Q: The target is an M48 family metallopeptidase from Streptomycetaceae, possibly just one domain: MALAGGRLRLRRDRGSSAAGELVAWYAERGRQWLPRRVGPWAERLASPPVDLVVRPLGYRWGSCSDRGALNIHWAVMQLPAALVDYVLVHELAHLREPNHSPAFWRLVGRVLPDYESRRARLDEWGARVWLPGEAGSADGAAGG

The starting binder is a nanobody: EVQLVESGGGLVQAGGSLRLSCVASGITELSLVMAWYRQPPGNERDWVATILGDITEYADSVKGRFTVSRDNAKNTLYLQMNSLEPEDTATYYCWDFVLDIWGQGTLVTVSS

Modelled complex:
């Protein structure tokens, strides 16, 4: 059950079942790939999460719950791996520094010295990723 | 500007092997989701393989014979093609799924 990447052009209709299948495809692969990706980062930050949950998060890439679980948007699977790493490190750092204080950014910068570049690139990529809107819009129809 | 350029095609006898490369420029790293397609002479483009990070998927017709891989340090996607058959004759394209960008293609001809 999954759209192969090459069938997306044939299924870009207006919010059909193809959109739901694509979301499921990303989420399923995210549940497989993201836990393997986060492990080494959690070790380097000495910041083990209680859990990693792949789910819709609106227009946020990720969040860290008070219980210490990471929530990661399935849409991160549309990003280059280096930007996914930034999202993961950002949320892992919240396990130790709940606010975006200087201490938070020192922690992030310790493992990702180039985090400012990654953050800027992530902002640019936000316009490129697909999110379903009312009926599976490809353009992030938050404004529509 | 982001560009994809395939190479490594050529003429090969049935049973032979080829390794195709797809080099990306204009980006710092390949998208997580990349794919290979092929277009046999006179036919539509057919899906061959998809890679998401290190998770791979293949069309039934190539499973076990073709391997997709990536080298992010070189911004390069590869397709290793073994046990080639005449029906594998096609122009092979790489595709960046998210950016919707295709390469120019590289021709593979498999003679019997």
């Amino acid at each position: 059950m999954a759209l192969a990447g090459g069938r997306l052009r044939l299924r870009r209709d207006r919010g059909s079942s193809a959109a739901g299948e694509l979301v499921a495809w990303y989420a399923e692969r995210g549940r497989q790939w993201l836990p393997r990706r986060v492990g080494p980062w959690a070790e380097r930050l000495a910041s083990p999460p209680v859990d990693l949950v792949v789910r819709p998060l609106g227009y946020r890439w990720g969040s860290c719950s008070d219980r210490g679980a990471l929530n990661i948007h399935w849409a991160v699977m549309q990003l280059p791996a280096a930007l996914v790493d930034y999202v993961l490190v950002h949320e892992l750092a919240h396990l130790r520094e709940p606010n975006h204080s200087p201490a938070f950014w020192r922690l992030v910068g310790r493992v990702l010295p180039d985090y400012e570049s990654r953050r800027a690139r992530l902002d640019e990529w936000g316009a490129r990723v697909w999110l379903p809107g009312e009926a599976g819009s490809a353009d992030g129809a938050a404004g529509g | 500007e982001v560009q994809l350029v395939e190479s490594g095609g050529g003429l090969v006898q049935a049973g032979g092997s080829l390794r195709l490369s797809c080099v990306a420029s204009g980006i710092t790293e390949l998208s997580l989701v990349m794919a290979w397609y092929r277009q046999p002479p006179g036919n539509e483009r057919d899906w061959v393989a998809t890679i998401l990070g290190d998770i791979t998927e293949y069309a039934d017709s190539v499973k076990g014979r073709f391997t997709v891989s990536r080298d992010n340090a070189k911004n390069t996607l590869y397709l290793q093609m073994n046990s080639l058959e005449p029906e594998d004759t096609a122009t092979y394209y790489c595709w960046d799924f998210v950016l919707d960008i295709w390469g120019q293609g590289t021709l593979v001809t498999v003679s019997s």

Where do they meet?

A: On a largely helical surface, where target W25, W33, M77 and W125 offer nonpolar contact and R29, R36 and R121 positive charge. Numbering is sequential along each chain, not by an antibody scheme. All structures and binding effects here are predicted rather than measured.

Q: Each step substitutes one binder residue in the incumbent, the best design so far. In CDR1, L32 rests against target W33, M77, L79 and A81. What does L32I do?

A: It ranks far lower, and no reliable binding arrangement emerges. Isoleucine branches closer to the backbone, which may fit this nonpolar patch poorly.

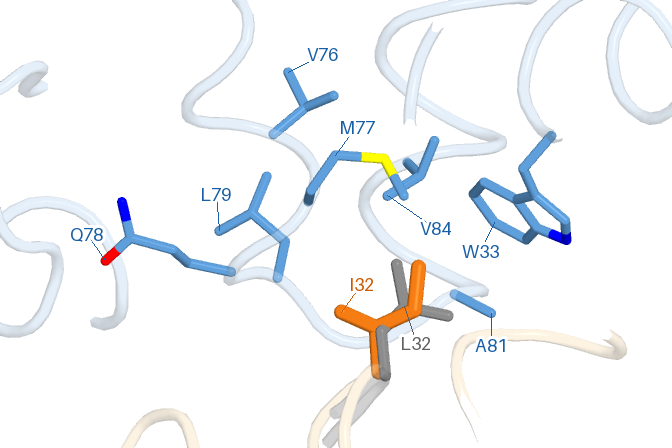
Binder L32I near target W33, M77, L79 and A81, with the old side chain gray, the new one orange and target residues blue. Dashes in these pictures mark polar contacts in a single prediction; the discussion ignores those that don't recur across predictions.

Q: Neighboring S31 only grazes target P80 and W125. What about S31T?

A: Predicted affinity rises, and T31 joins the incumbent. It settles against target W125, probably helped by its extra methyl group, although binder T50 loses target W25 and binder F97 loses target Y26.

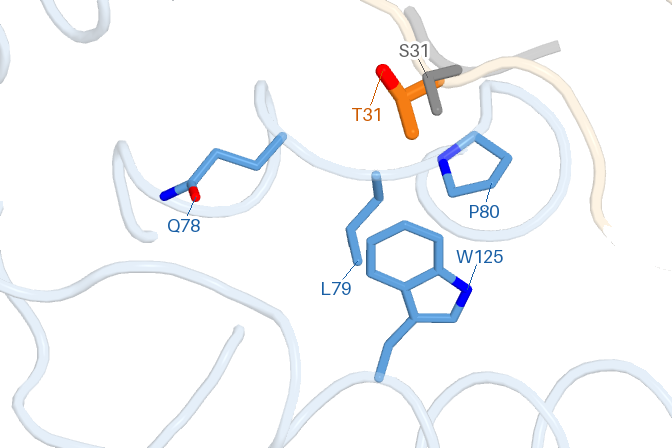
Binder S31T near target P80 and W125.

Q: D54 in CDR2 touches target W33 and forms a salt bridge with R36. How does D54H fare?

A: It is far inferior by the score, with no dependable placement on the target. Histidine lacks the negative charge that likely secures this loop to the arginine.

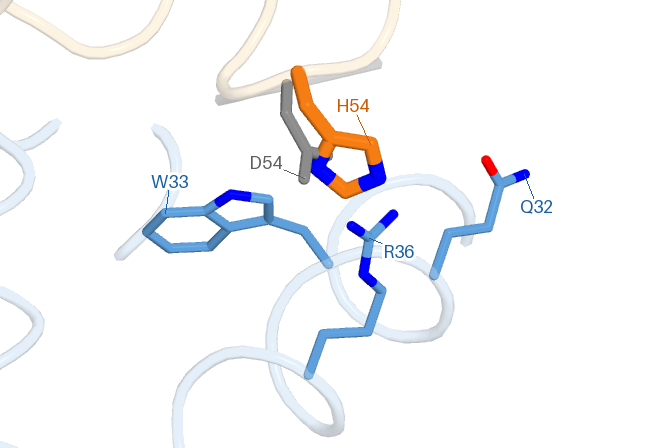
Binder D54H near target W33 and R36.

Q: I55, also in CDR2, lies against target R29 and Q32. And I55Y?

A: Predicted affinity falls sharply. Tyrosine keeps only target R29, and binder E57 loses its salt bridge to that arginine. The ring may disturb both interactions.

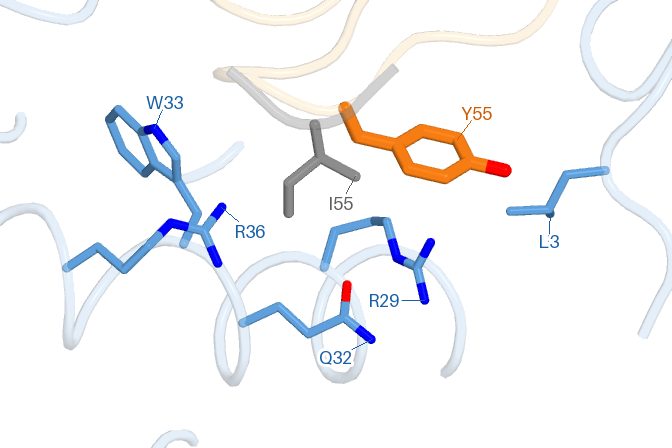
Binder I55Y near target R29 and Q32.

Q: What if the same isoleucine, beside target R29 and Q32, undergoes I55W?

A: That comes out behind in the prediction. Tryptophan merely brushes target R29, suggesting that aromatic rings fit badly here. Size alone cannot explain it, since the smaller tyrosine fares worse.

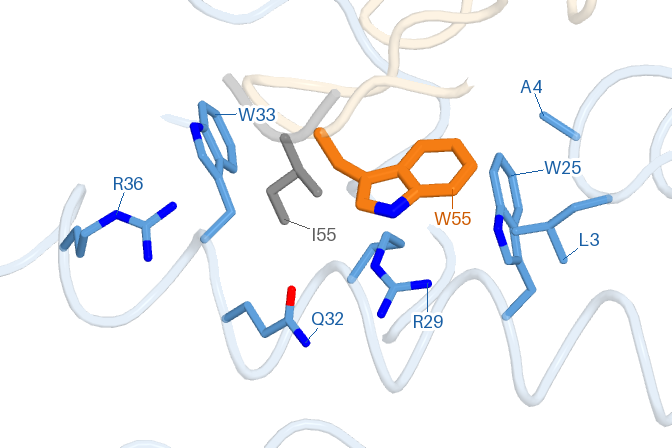
Binder I55W near target R29 and Q32.

Q: V33 in CDR1 contacts target W25. What follows from V33L?

A: It ranks higher and is kept. Leucine reaches target L3 and Y26 as well as W25, while binder T31 gains target P80. The longer side chain appears to cover more of this aromatic surface.

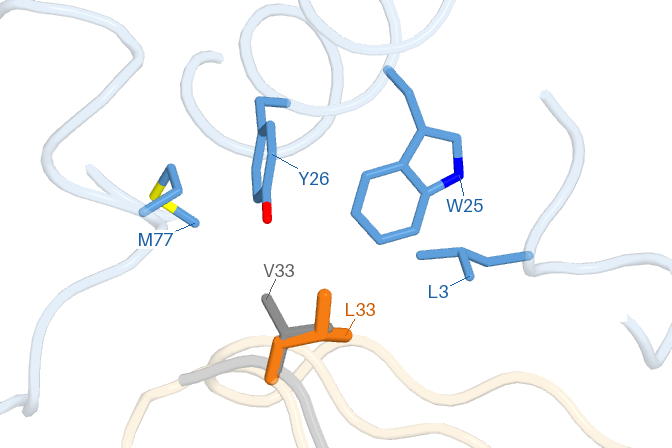
Binder V33L near target L3, W25 and Y26.

Q: E57 in CDR2 touches target A4 and pairs with R29. How does E57D compare?

A: It is about level by the score, so E57 stays. The shorter aspartate makes no lasting target contact, which suggests that this salt bridge contributes little.

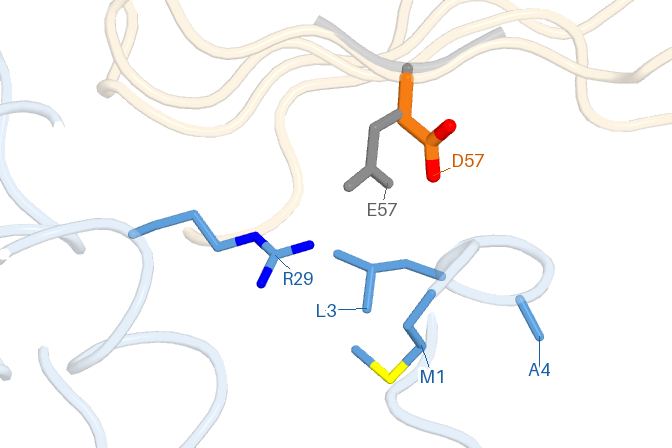
Binder E57D near target A4 and R29.

Q: G53 in CDR2 has only slight contact with target W33. What happens with G53F?

A: Predicted affinity decreases greatly, and the binding geometry is uncertain. There may be no room for a ring, or the loop may need glycine's backbone freedom.

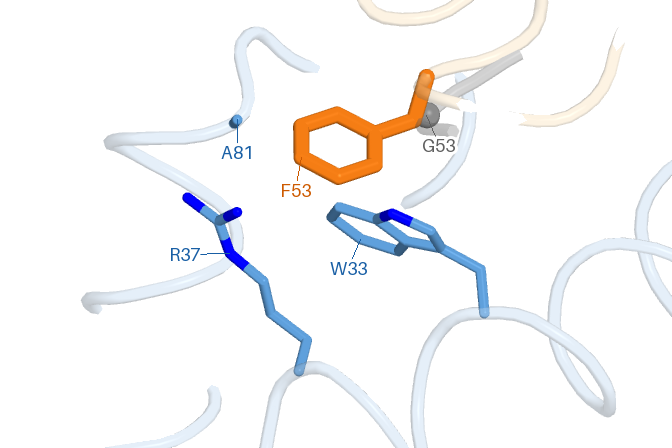
Binder G53F near target W33.

Q: F97 in CDR3 leans on target L8. What about F97P?

A: It is superior by the score and becomes the incumbent. Proline only skims target R11 and R12, but the nanobody shifts. Binder I27 gains target W125, binder T28 rests on target R121, and binder E29 hydrogen-bonds to the backbone of target A81. Binder D54 and V98 lose target W33 and W125, respectively. The benefit plausibly comes indirectly, from reseating CDR1.

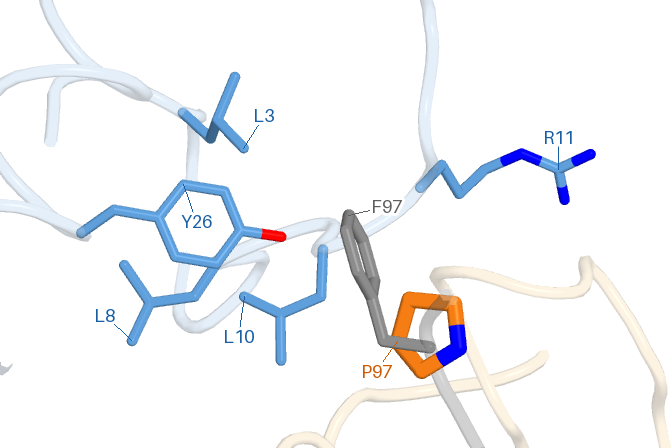
Binder F97P near target L8 and R11.

Q: Next door, V98 touches target Q78. How does V98Q do?

A: It comes out far behind in the prediction. Glutamine keeps target Q78, reaches W125 and hydrogen-bonds to Y26, and binder T31 gains target L79. However, the three CDR1 contacts that came with P97 disappear, which probably outweighs those gains.

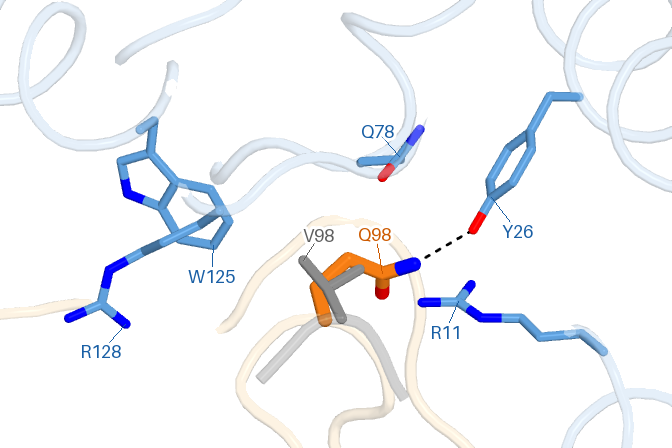
Binder V98Q near target Y26, Q78 and W125.

Q: Binder L32 now contacts target W33, M77 and A81, with a backbone-to-backbone hydrogen bond to L79. What does L32I do in this setting?

A: It ranks lower, so leucine stays. Isoleucine retains those interactions and adds target P80, while the nanobody moves and its framework W47 meets target G5. The contacts do not explain the decline, though branching near the backbone may again be awkward.

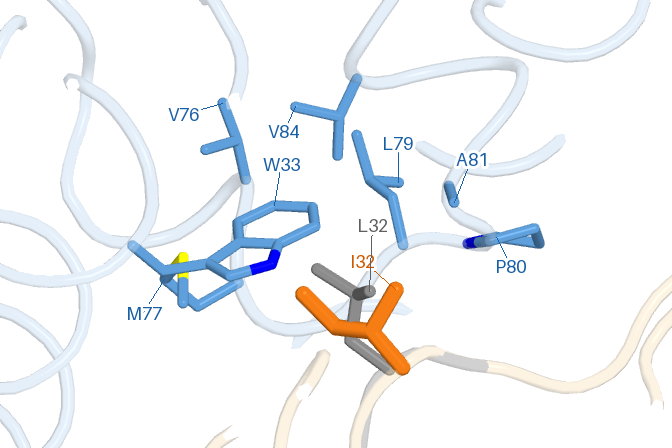
Binder L32I near target W33, M77, L79 and P80.

Q: Back at G53, which lightly touches target W33, what about G53I?

A: Predicted affinity falls steeply. Isoleucine contacts target W33 and M77, and binder T28 hydrogen-bonds to target R121, but binder I55 loses target R29 and Q32. As with phenylalanine, added bulk may distort CDR2.

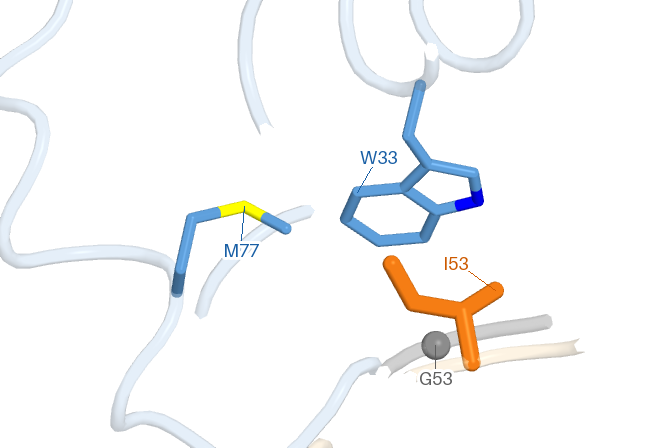
Binder G53I near target W33 and M77.

Q: With I55 against target R29 and Q32, what does I55L change?

A: Predicted affinity is essentially unchanged, and I55 remains. Leucine keeps both contacts, so either aliphatic shape seems able to lie along the carbon stems of these polar residues.

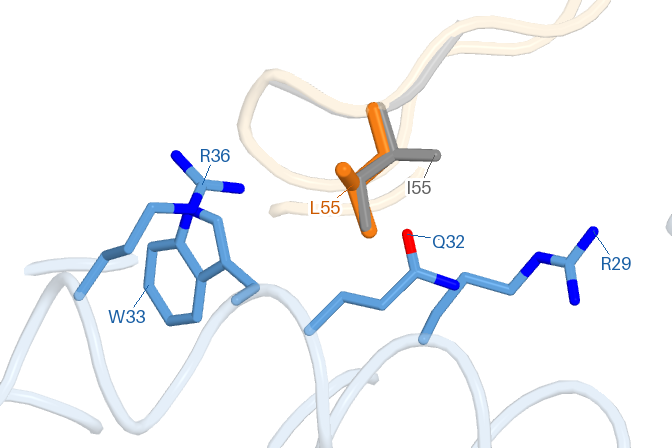
Binder I55L near target R29 and Q32.

Q: And V98M, replacing the valine beside target Q78?

A: It is inferior by the score. Methionine touches target Q78 and W125, the nanobody shifts, and binder T31 and L52 gain target L79 and Y26, respectively. The same three CDR1 contacts vanish as with glutamine, suggesting that longer side chains here unseat that loop.

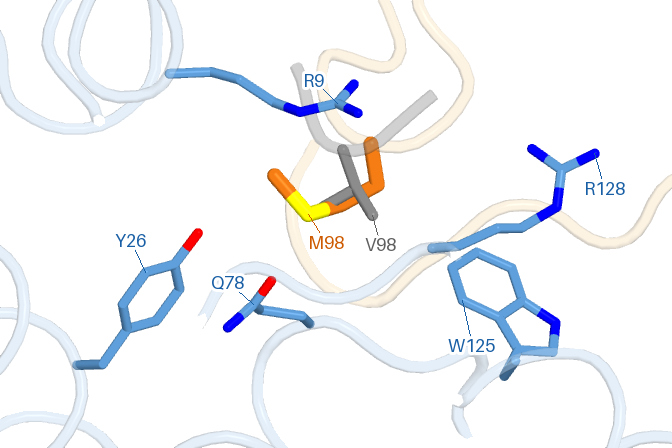
Binder V98M near target Q78 and W125.

Q: Binder L32 lies among target W33, M77 and A81 and bonds to the L79 backbone. How does L32F fare?

A: It ranks much lower, without a trustworthy bound structure. The ring is probably too large for a space that suits leucine.

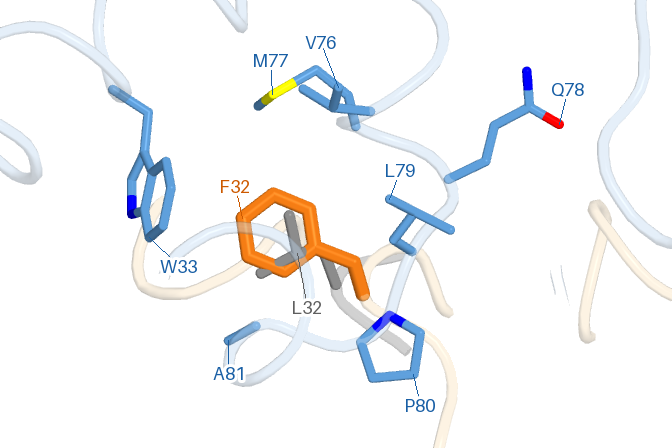
Binder L32F near target W33, M77 and A81.

Q: Which design is best overall?

A: S31T+V33L+F97P, which ranks far higher than the start and has a confidently predicted interface: EVQLVESGGGLVQAGGSLRLSCVASGITELTLLMAWYRQPPGNERDWVATILGDITEYADSVKGRFTVSRDNAKNTLYLQMNSLEPEDTATYYCWDPVLDIWGQGTLVTVSS

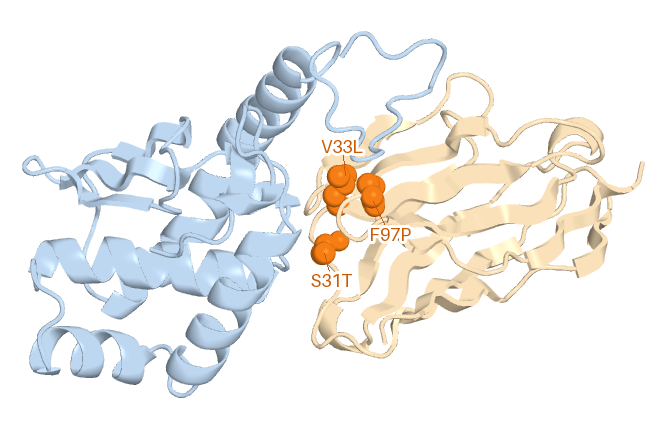
The whole final complex, with the target pale blue, the binder pale orange and side chains that differ from the start as orange spheres.

Q: What does this target want from a binder?

A: The predictions favor a closely fitted CDR1: threonine at 31 against target P80 and W125, leucine at 32 among target W33, M77 and A81, and leucine at 33 on target W25 and Y26. Binder I27, T28 and E29 extend this surface to target W125, R121 and P80 through A82.

In CDR2, they favor glycine at 53, aspartate at 54 facing target R36, and isoleucine or leucine at 55. Position 57 tolerates a shorter acid. In CDR3, they favor proline at 97 and compact valine at 98. Binder L52 and L99, never varied, add contact with target W25 and W125, respectively.

They disfavor isoleucine or phenylalanine at 32, bulk at 53, histidine at 54, aromatics at 55 and longer side chains at 98. An added contact is not expected to help when it costs the neighboring loops their fit.